The target was a carboxypeptidase regulatory-like domain-containing protein from Burkholderiaceae.

Target sequence: MRLKTVRYSTATALVATLVLTVSGHAFAQSPGLPPVETQGDISFVSGGIGHDEAEALRHDESQWPLSMGFFGPTADYLADVHVRIADSKGNEVMHADSRGPYMLVKLPPGSYTVYARYRTDEQHRAVNVAGNGHERVSFRFNVQ

Starting nanobody, numbered sequentially: EVQLVESGGGLVQAGGSLRLSCVASGITSNLDFMAWYRQPPGNERDWVATIFDDSTNYADSVKGRFTVSRDNAKNTLYLQMNSLEPEDTATYYCWDVFSPIWGQGTLVTVSS

Co-folded model of the target and the binder:
């Protein structure tokens, strides 16, 4: 009697089970980080009103492919910036209002256009998200 | 985290020139919004110049004498200072608006 093939099948099933139990908590958040939000497969967080929240966003920034900052002409902090991101085909992949001067976005590698509007001032920036890279982009609005 | 290191300060006679450098390291891709400040001995930090992408602005006291520029390939911000006056004596700081992070500063002394 030979039962060698049964052992390999059992080991493979156990490995698959272990992978499923670990996947839910790879994303530990710093204390003081604003709530992470999702739209489809895109995750984002916005904030930075107050020192602790801004420090939390800065601390976690390397985990996010795209970082955005929203400023007035004298580098003053802005909130309620209307953000829209489009892929290279022009499809919208995300839209959200900023909850402070910063927004961090997790999105697949590729070329995107970020549209940002503060009151009546709309701007856009082309961004290129590399695999394990990180992109920073600032928006400076004329506040009138 | 971004780190900024200024250099190029020193002692110079009035009417002379200096070029300051600010080298950035860390998460430094697209340092698009930066500034120069200065702190005269015993005084508060004063704004000198701002650069946002290709747009530059200057304090009235330095306009026409100072020029800010940047080399993105080297992650370096520059301040060219011409026609220096004793009133320009200060520690000069670069500042990354996004972070925000200050450099450690470089001392410029302008003698009469």

All structures and binding effects described here were computed, and none was measured.

## Mutant 1: L31I, S55A and S99T

When L31I, S55A and S99T were made in the starting template, predicted binding was poorer. In CDR1, Leu31 had rested against target Arg136, whereas the β-branched isoleucine found no steady partner, although binder Thr28 gained a hydrogen bond to that arginine. Position 55 remained peripheral, and Thr99 kept the backbone hydrogen bond to target Arg58. The lost packing may have been responsible.

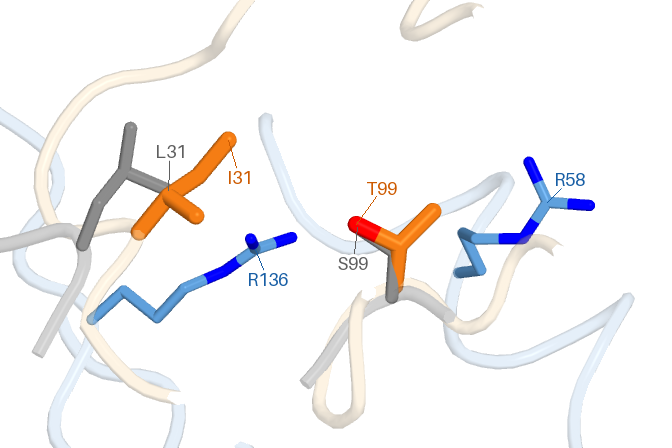
S99T and L31I with target Arg58 and Arg136; old side chains are gray, new ones orange and target residues blue. Throughout, dashed lines are the polar contacts of just the one model drawn; the text follows the consensus of the predictions, so the two can differ.

## Mutant 2: S29N and F52W

Introduced into the binder, S29N and F52W severely compromised predicted affinity. Ser29 had only grazed the target, while Phe52 in CDR2 had lain against target Ser138 and Arg140. The mutant could not be placed reliably, so the suggestion that tryptophan was too bulky for this site remained conjecture.

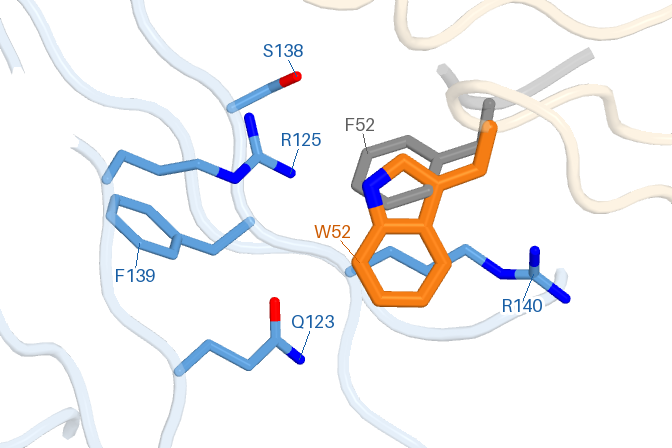
F52W beside target Arg125, Ser138, Phe139 and Arg140.

## Mutant 3: I27Q and N30E

With I27Q and N30E, the binder was predicted to hold the target far less firmly. Ile27 had packed against target His134 and Arg136, which Asn30 only brushed. Glutamate might have been expected to suit the arginine, but no dependable binding arrangement emerged, leaving the cause unresolved.

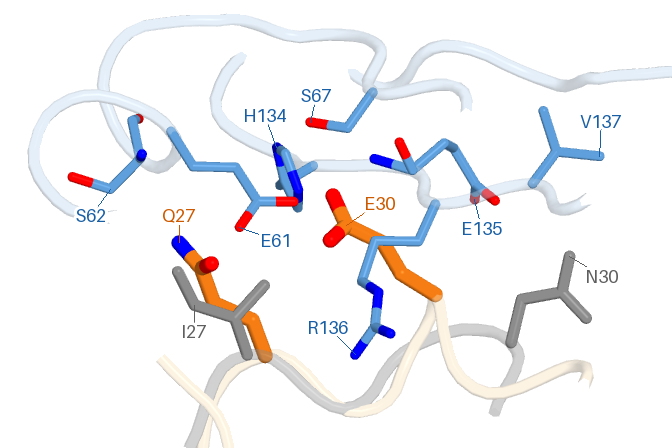
I27Q and N30E, superimposed on the template's pose, near target His134, Glu135 and Arg136.

## Mutant 4: N30S and V97A

Making N30S and V97A improved predicted binding, and this mutant became the template. Position 30 stayed marginal. In CDR3, Val97 had contacted target Phe71 and Ala75; alanine kept the former and formed a backbone hydrogen bond to target Tyr102.

The binder also shifted, loosening some CDR1 contacts. Its Trp47 and Trp95 now met target Thr74 and Phe71, respectively, and its Thr50 hydrogen-bonded to the backbone of target Pro73. The smaller side chain at 97 plausibly allowed this reseating, although it was not tested alone.

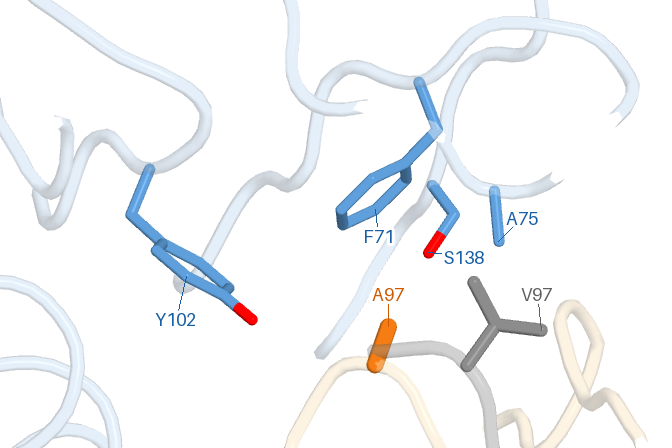
V97A among target Phe71, Ala75, Tyr102 and Ser138.

## Mutant 5: I27Q and F33L

Once introduced, I27Q and F33L gave a greatly reduced predicted affinity. Gln27 added a hydrogen bond to target Arg136 alongside the existing backbone one. However, Phe33 in CDR1 had spanned target Phe71, Ala75, Ser138 and Arg140, and leucine reached only Phe71 and Ser138. Binder Asp32 also lost its bond to that serine. Either mutation could have been responsible, and both mutants carrying Gln27 had fared badly.

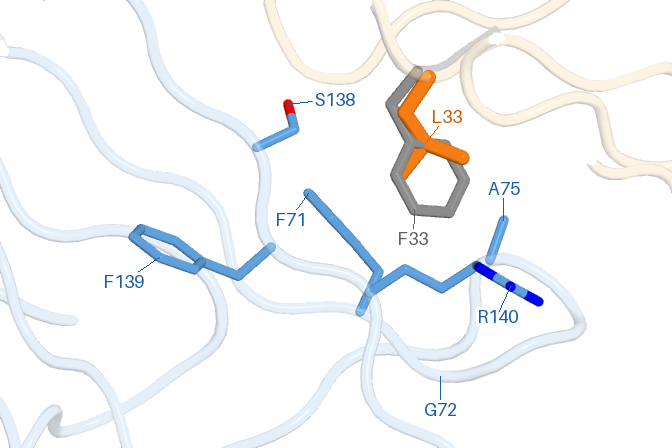
F33L facing target Phe71, Ala75, Ser138 and Arg140.

## Mutant 6: S29W, F33I and A97V

With S29W, F33I and A97V, the modelled hold on the target weakened. Trp29 gained packing against target Arg136, while Ile33 retained only target Phe71 and Ala75. The restored Val97 touched the same pair, and its backbone bond moved from target Tyr102 to Tyr77. The binder shifted, and its Thr50 and Trp95 lost the contacts gained in mutant 4, consistent with alanine having permitted that arrangement.

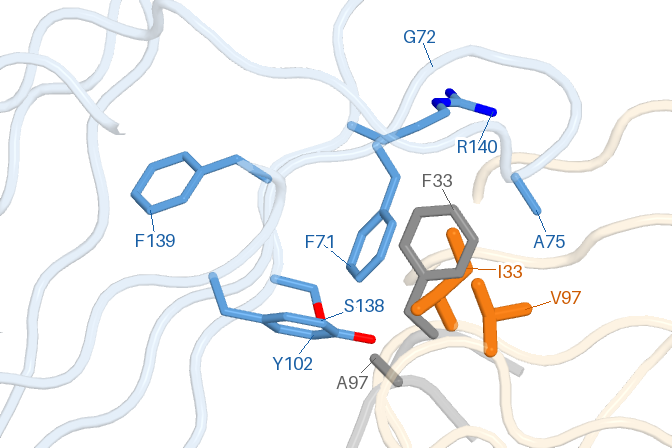
F33I and A97V near target Phe71, Ala75, Tyr102 and Arg140.

## Mutant 7: N57A and S99I

When N57A and S99I were made, binding was predicted to be much poorer. Asn57 in CDR2 had lightly touched target Pro73 and Arg140, and alanine made no lasting contact. Ile99 lost the backbone hydrogen bond that serine had formed with target Arg58. Since isoleucine retains the same backbone groups, its branched side chain may have displaced the loop.

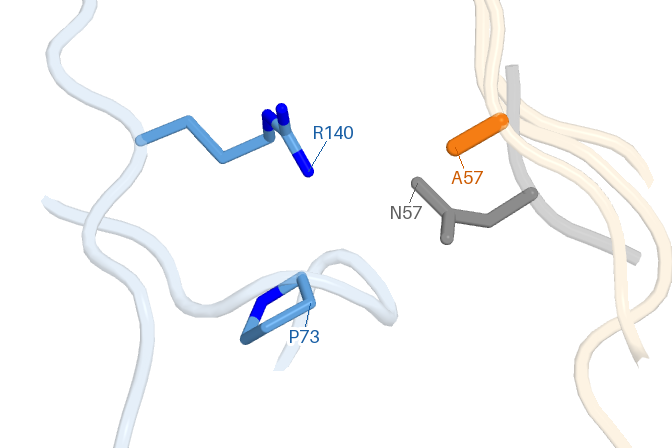
N57A near target Pro73 and Arg140.

## Mutant 8: F33V and F98W

Introduced together, F33V and F98W greatly improved predicted affinity and were carried forward. Phe98 in CDR3 had contacted target Glu61, Ser67, Met68, Tyr102, Arg136 and Val137. Tryptophan kept all but the last, extended to target Gly69 and Phe71, and hydrogen-bonded to target Ser138. Its larger ring and indole NH appeared well suited to this partly polar surface.

Val33, like isoleucine before it, touched only target Phe71 and Ala75. The binder shifted, its framework Tyr37 forming hydrogen bonds to target Thr74 while its Asp32 lost links to target Arg125 and Ser138. Because other reductions in size at 33 had accompanied losses, tryptophan seemed the likelier source of the gain, though the two were not separated.

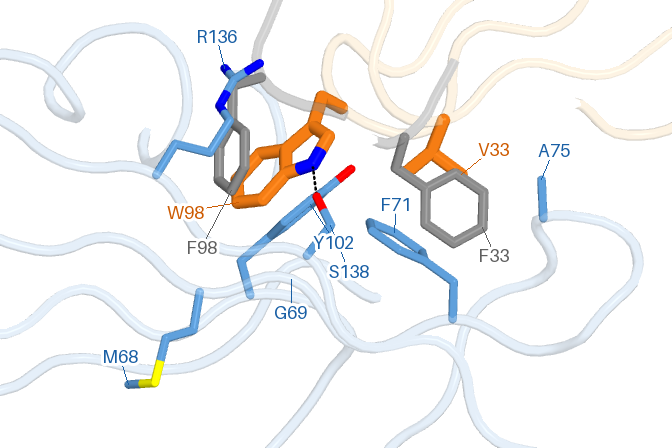
F98W and F33V with target Met68, Gly69, Phe71, Ala75, Tyr102, Arg136 and Ser138.

## Mutant 9: D53E and A97S

With D53E and A97S, the binder was expected to hold the target much less firmly. The longer Glu53 formed a salt bridge with target Arg125, where aspartate had lacked a stable partner, and Ser97 added a hydrogen bond to target Ser138. The binder moved, however, separating its Tyr37 from target Thr74 and its Val33 from target Ala75. The new polar contacts apparently did not compensate.

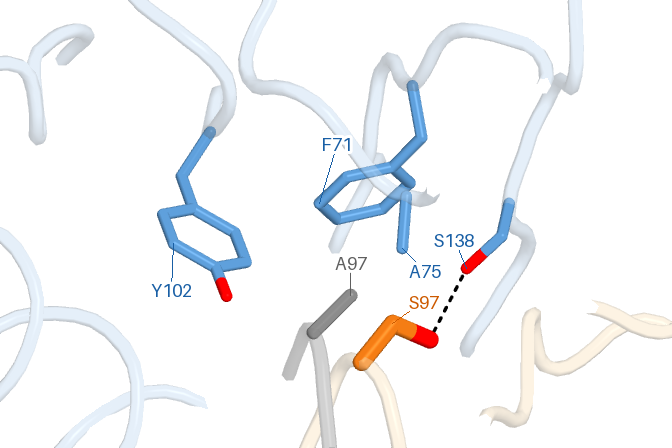
A97S beside target Phe71, Ala75, Tyr102 and Ser138.

## Mutant 10: F52H, S55D and P100R

Making F52H, S55D and P100R led to better predicted binding, and all three entered the template. His52 gave up phenylalanine's contact with target Phe71 but still lay along target Ser138, Phe139 and Arg140, and its polar ring allowed a hydrogen bond to the Ser138 backbone. Asp55 converted serine's hydrogen bond with target Arg140 into a salt bridge.

In CDR3, Pro100 had packed against target Ala54 and Tyr77. The long arginine kept both and hydrogen-bonded to Tyr77 and the backbone of target Gly48, despite approaching the like-charged target Arg58. Binder Trp98 meanwhile switched its hydrogen bond from target Ser138 to Glu61. Any of the three mutations could have contributed.

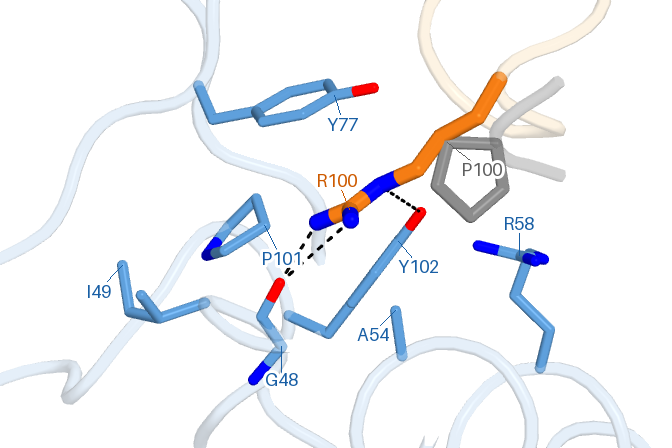
P100R among target Gly48, Ala54, Arg58 and Tyr77.

## Mutant 11: A35N, N57D and S99F

Introduced into this template, A35N, N57D and S99F sharply lowered predicted affinity. Asp57 gained a salt bridge with target Arg140 and Phe99 packed against target Arg58, both from previously marginal positions. Asn35 lacked even alanine's slight contact with target Thr74 and Ala75, and binder Val33, Trp47 and Thr50 all lost contacts with the target's Pro73–Ala75 loop. Disengagement from this loop may have outweighed the gains.

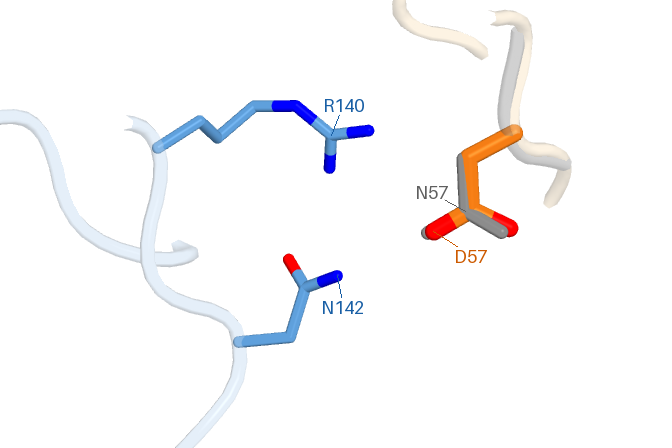
N57D near target Arg140 and Asn142, with the template superimposed on the new pose.

## Mutant 12: T56Q and N57S

With T56Q and N57S, the binder was predicted to hold the target about as firmly, and the template was retained. Position 56 remained at the fringe of target Arg140. Ser57 replaced asparagine's glancing contacts with hydrogen bonds to that arginine and the backbone of target Pro73. Such bonds at the interface edge may merely have replaced bonds to water.

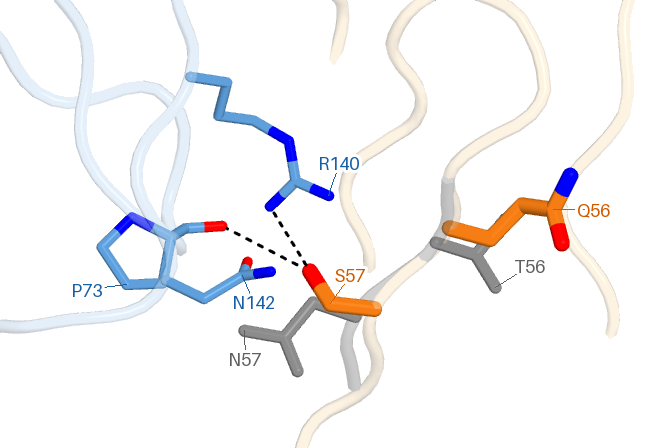
N57S and T56Q near target Pro73, Arg140 and Asn142.

## Mutant 13: A35W and A97P

When A35W and A97P were made, predicted binding fell steeply. Trp35 reached far beyond alanine, contacting target Phe71, the Pro73–Ala75 loop and Arg140. Pro97 exchanged target Ala75 for Tyr77 and made backbone bonds to target Tyr77 and Tyr102. Yet binder Thr50 and Trp95 lost their hydrogen bonds to the loop's backbone, suggesting that the added bulk or rigidity disturbed an existing fit.

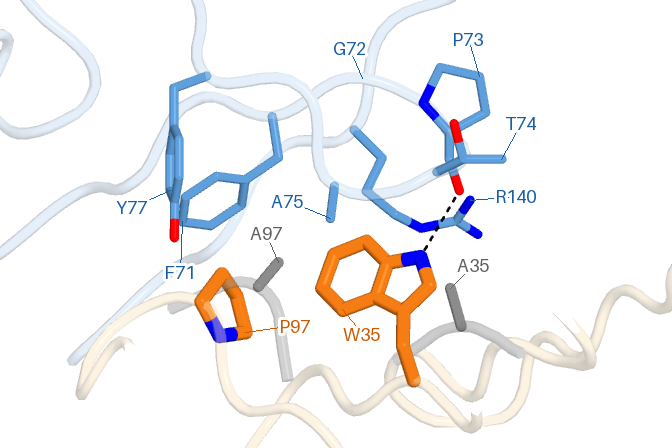
A97P and A35W with target Phe71, Pro73, Thr74, Ala75, Tyr77 and Arg140.

## Mutant 14: H52F, W98R and S99V

Introducing H52F, W98R and S99V left predicted affinity heavily compromised. Phe52 lacked histidine's bond to the backbone of target Ser138, while Val99 engaged target Arg58 more closely than serine had. Arg98 formed a salt bridge with target Glu61 and several hydrogen bonds, but surrendered much of tryptophan's packing, including target Met68, Gly69 and Tyr102. It also placed positive charge beside target Arg136. These polar contacts were probably a poor substitute for a broad ring.

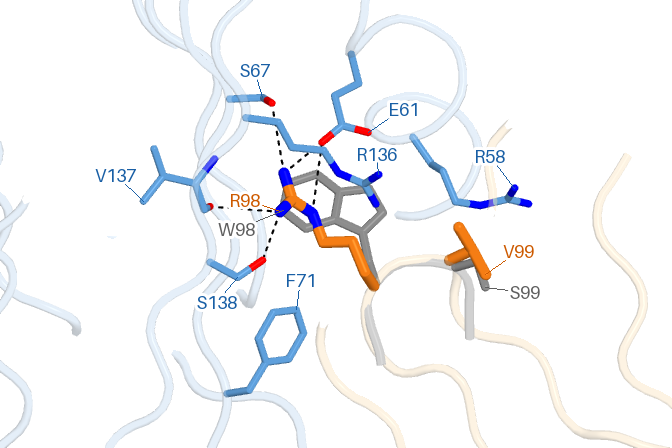
W98R and S99V with target Arg58, Glu61, Ser67, Phe71, Arg136 and Ser138.

## Mutant 15: T50I and A97Q

With T50I and A97Q, the binder's predicted grip was far weaker, and no credible complex was obtained. Isoleucine removed the hydroxyl of Thr50, a residue that had bonded to the backbone of target Pro73. Glutamine put a long polar chain where Ala97 had fitted against target Phe71 and Ala75. Either change might have disrupted the interface.

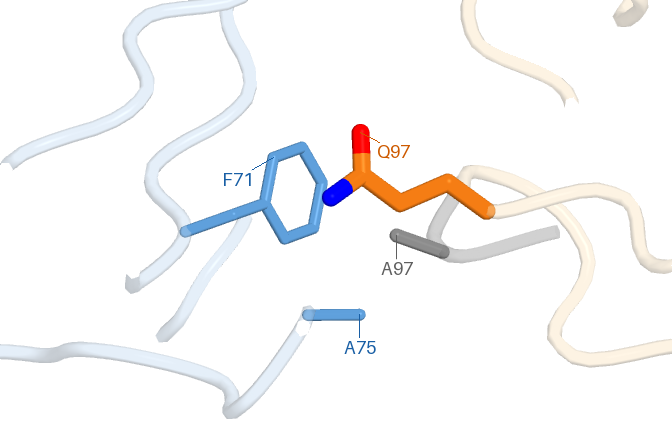
A97Q beside target Phe71 and Ala75.

## The final design and the target's preferences

Mutant 10 was the best design overall, with a confidently modelled interface and much stronger predicted binding than the starting nanobody. It carried N30S, F33V, F52H, S55D, V97A, F98W and P100R.

Final sequence: EVQLVESGGGLVQAGGSLRLSCVASGITSSLDVMAWYRQPPGNERDWVATIHDDDTNYADSVKGRFTVSRDNAKNTLYLQMNSLEPEDTATYYCWDAWSRIWGQGTLVTVSS

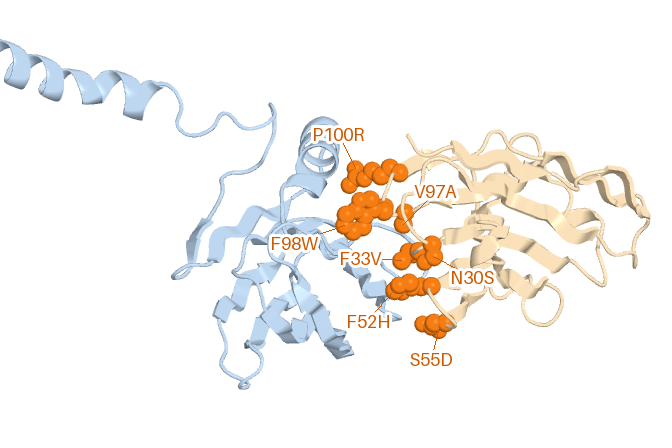
The final complex, with the target pale blue, the binder pale orange and side chains differing from the start as orange spheres.

Although mutations were always tested in combination, the predictions favored an interface centred on CDR3: a large aromatic at 98, spread between target Glu61, Phe71, Tyr102 and Arg136; alanine at 97, beside Val33, against target Phe71 and Ala75; and arginine at 100, reaching target Gly48 and Tyr77. In CDR2, they favored a small polar ring at 52 along target Ser138–Arg140 and an acid at 55 facing Arg140. Binder Tyr37, Trp47, Thr50 and Trp95 held the target's Pro73–Ala75 loop.

The predictions argued against enlarging binder positions 35 or 97, placing arginine at 98, or replacing Ser99 with a branched or aromatic residue. Above all, they disfavored new hydrogen bonds or salt bridges gained at the expense of contact with that target loop.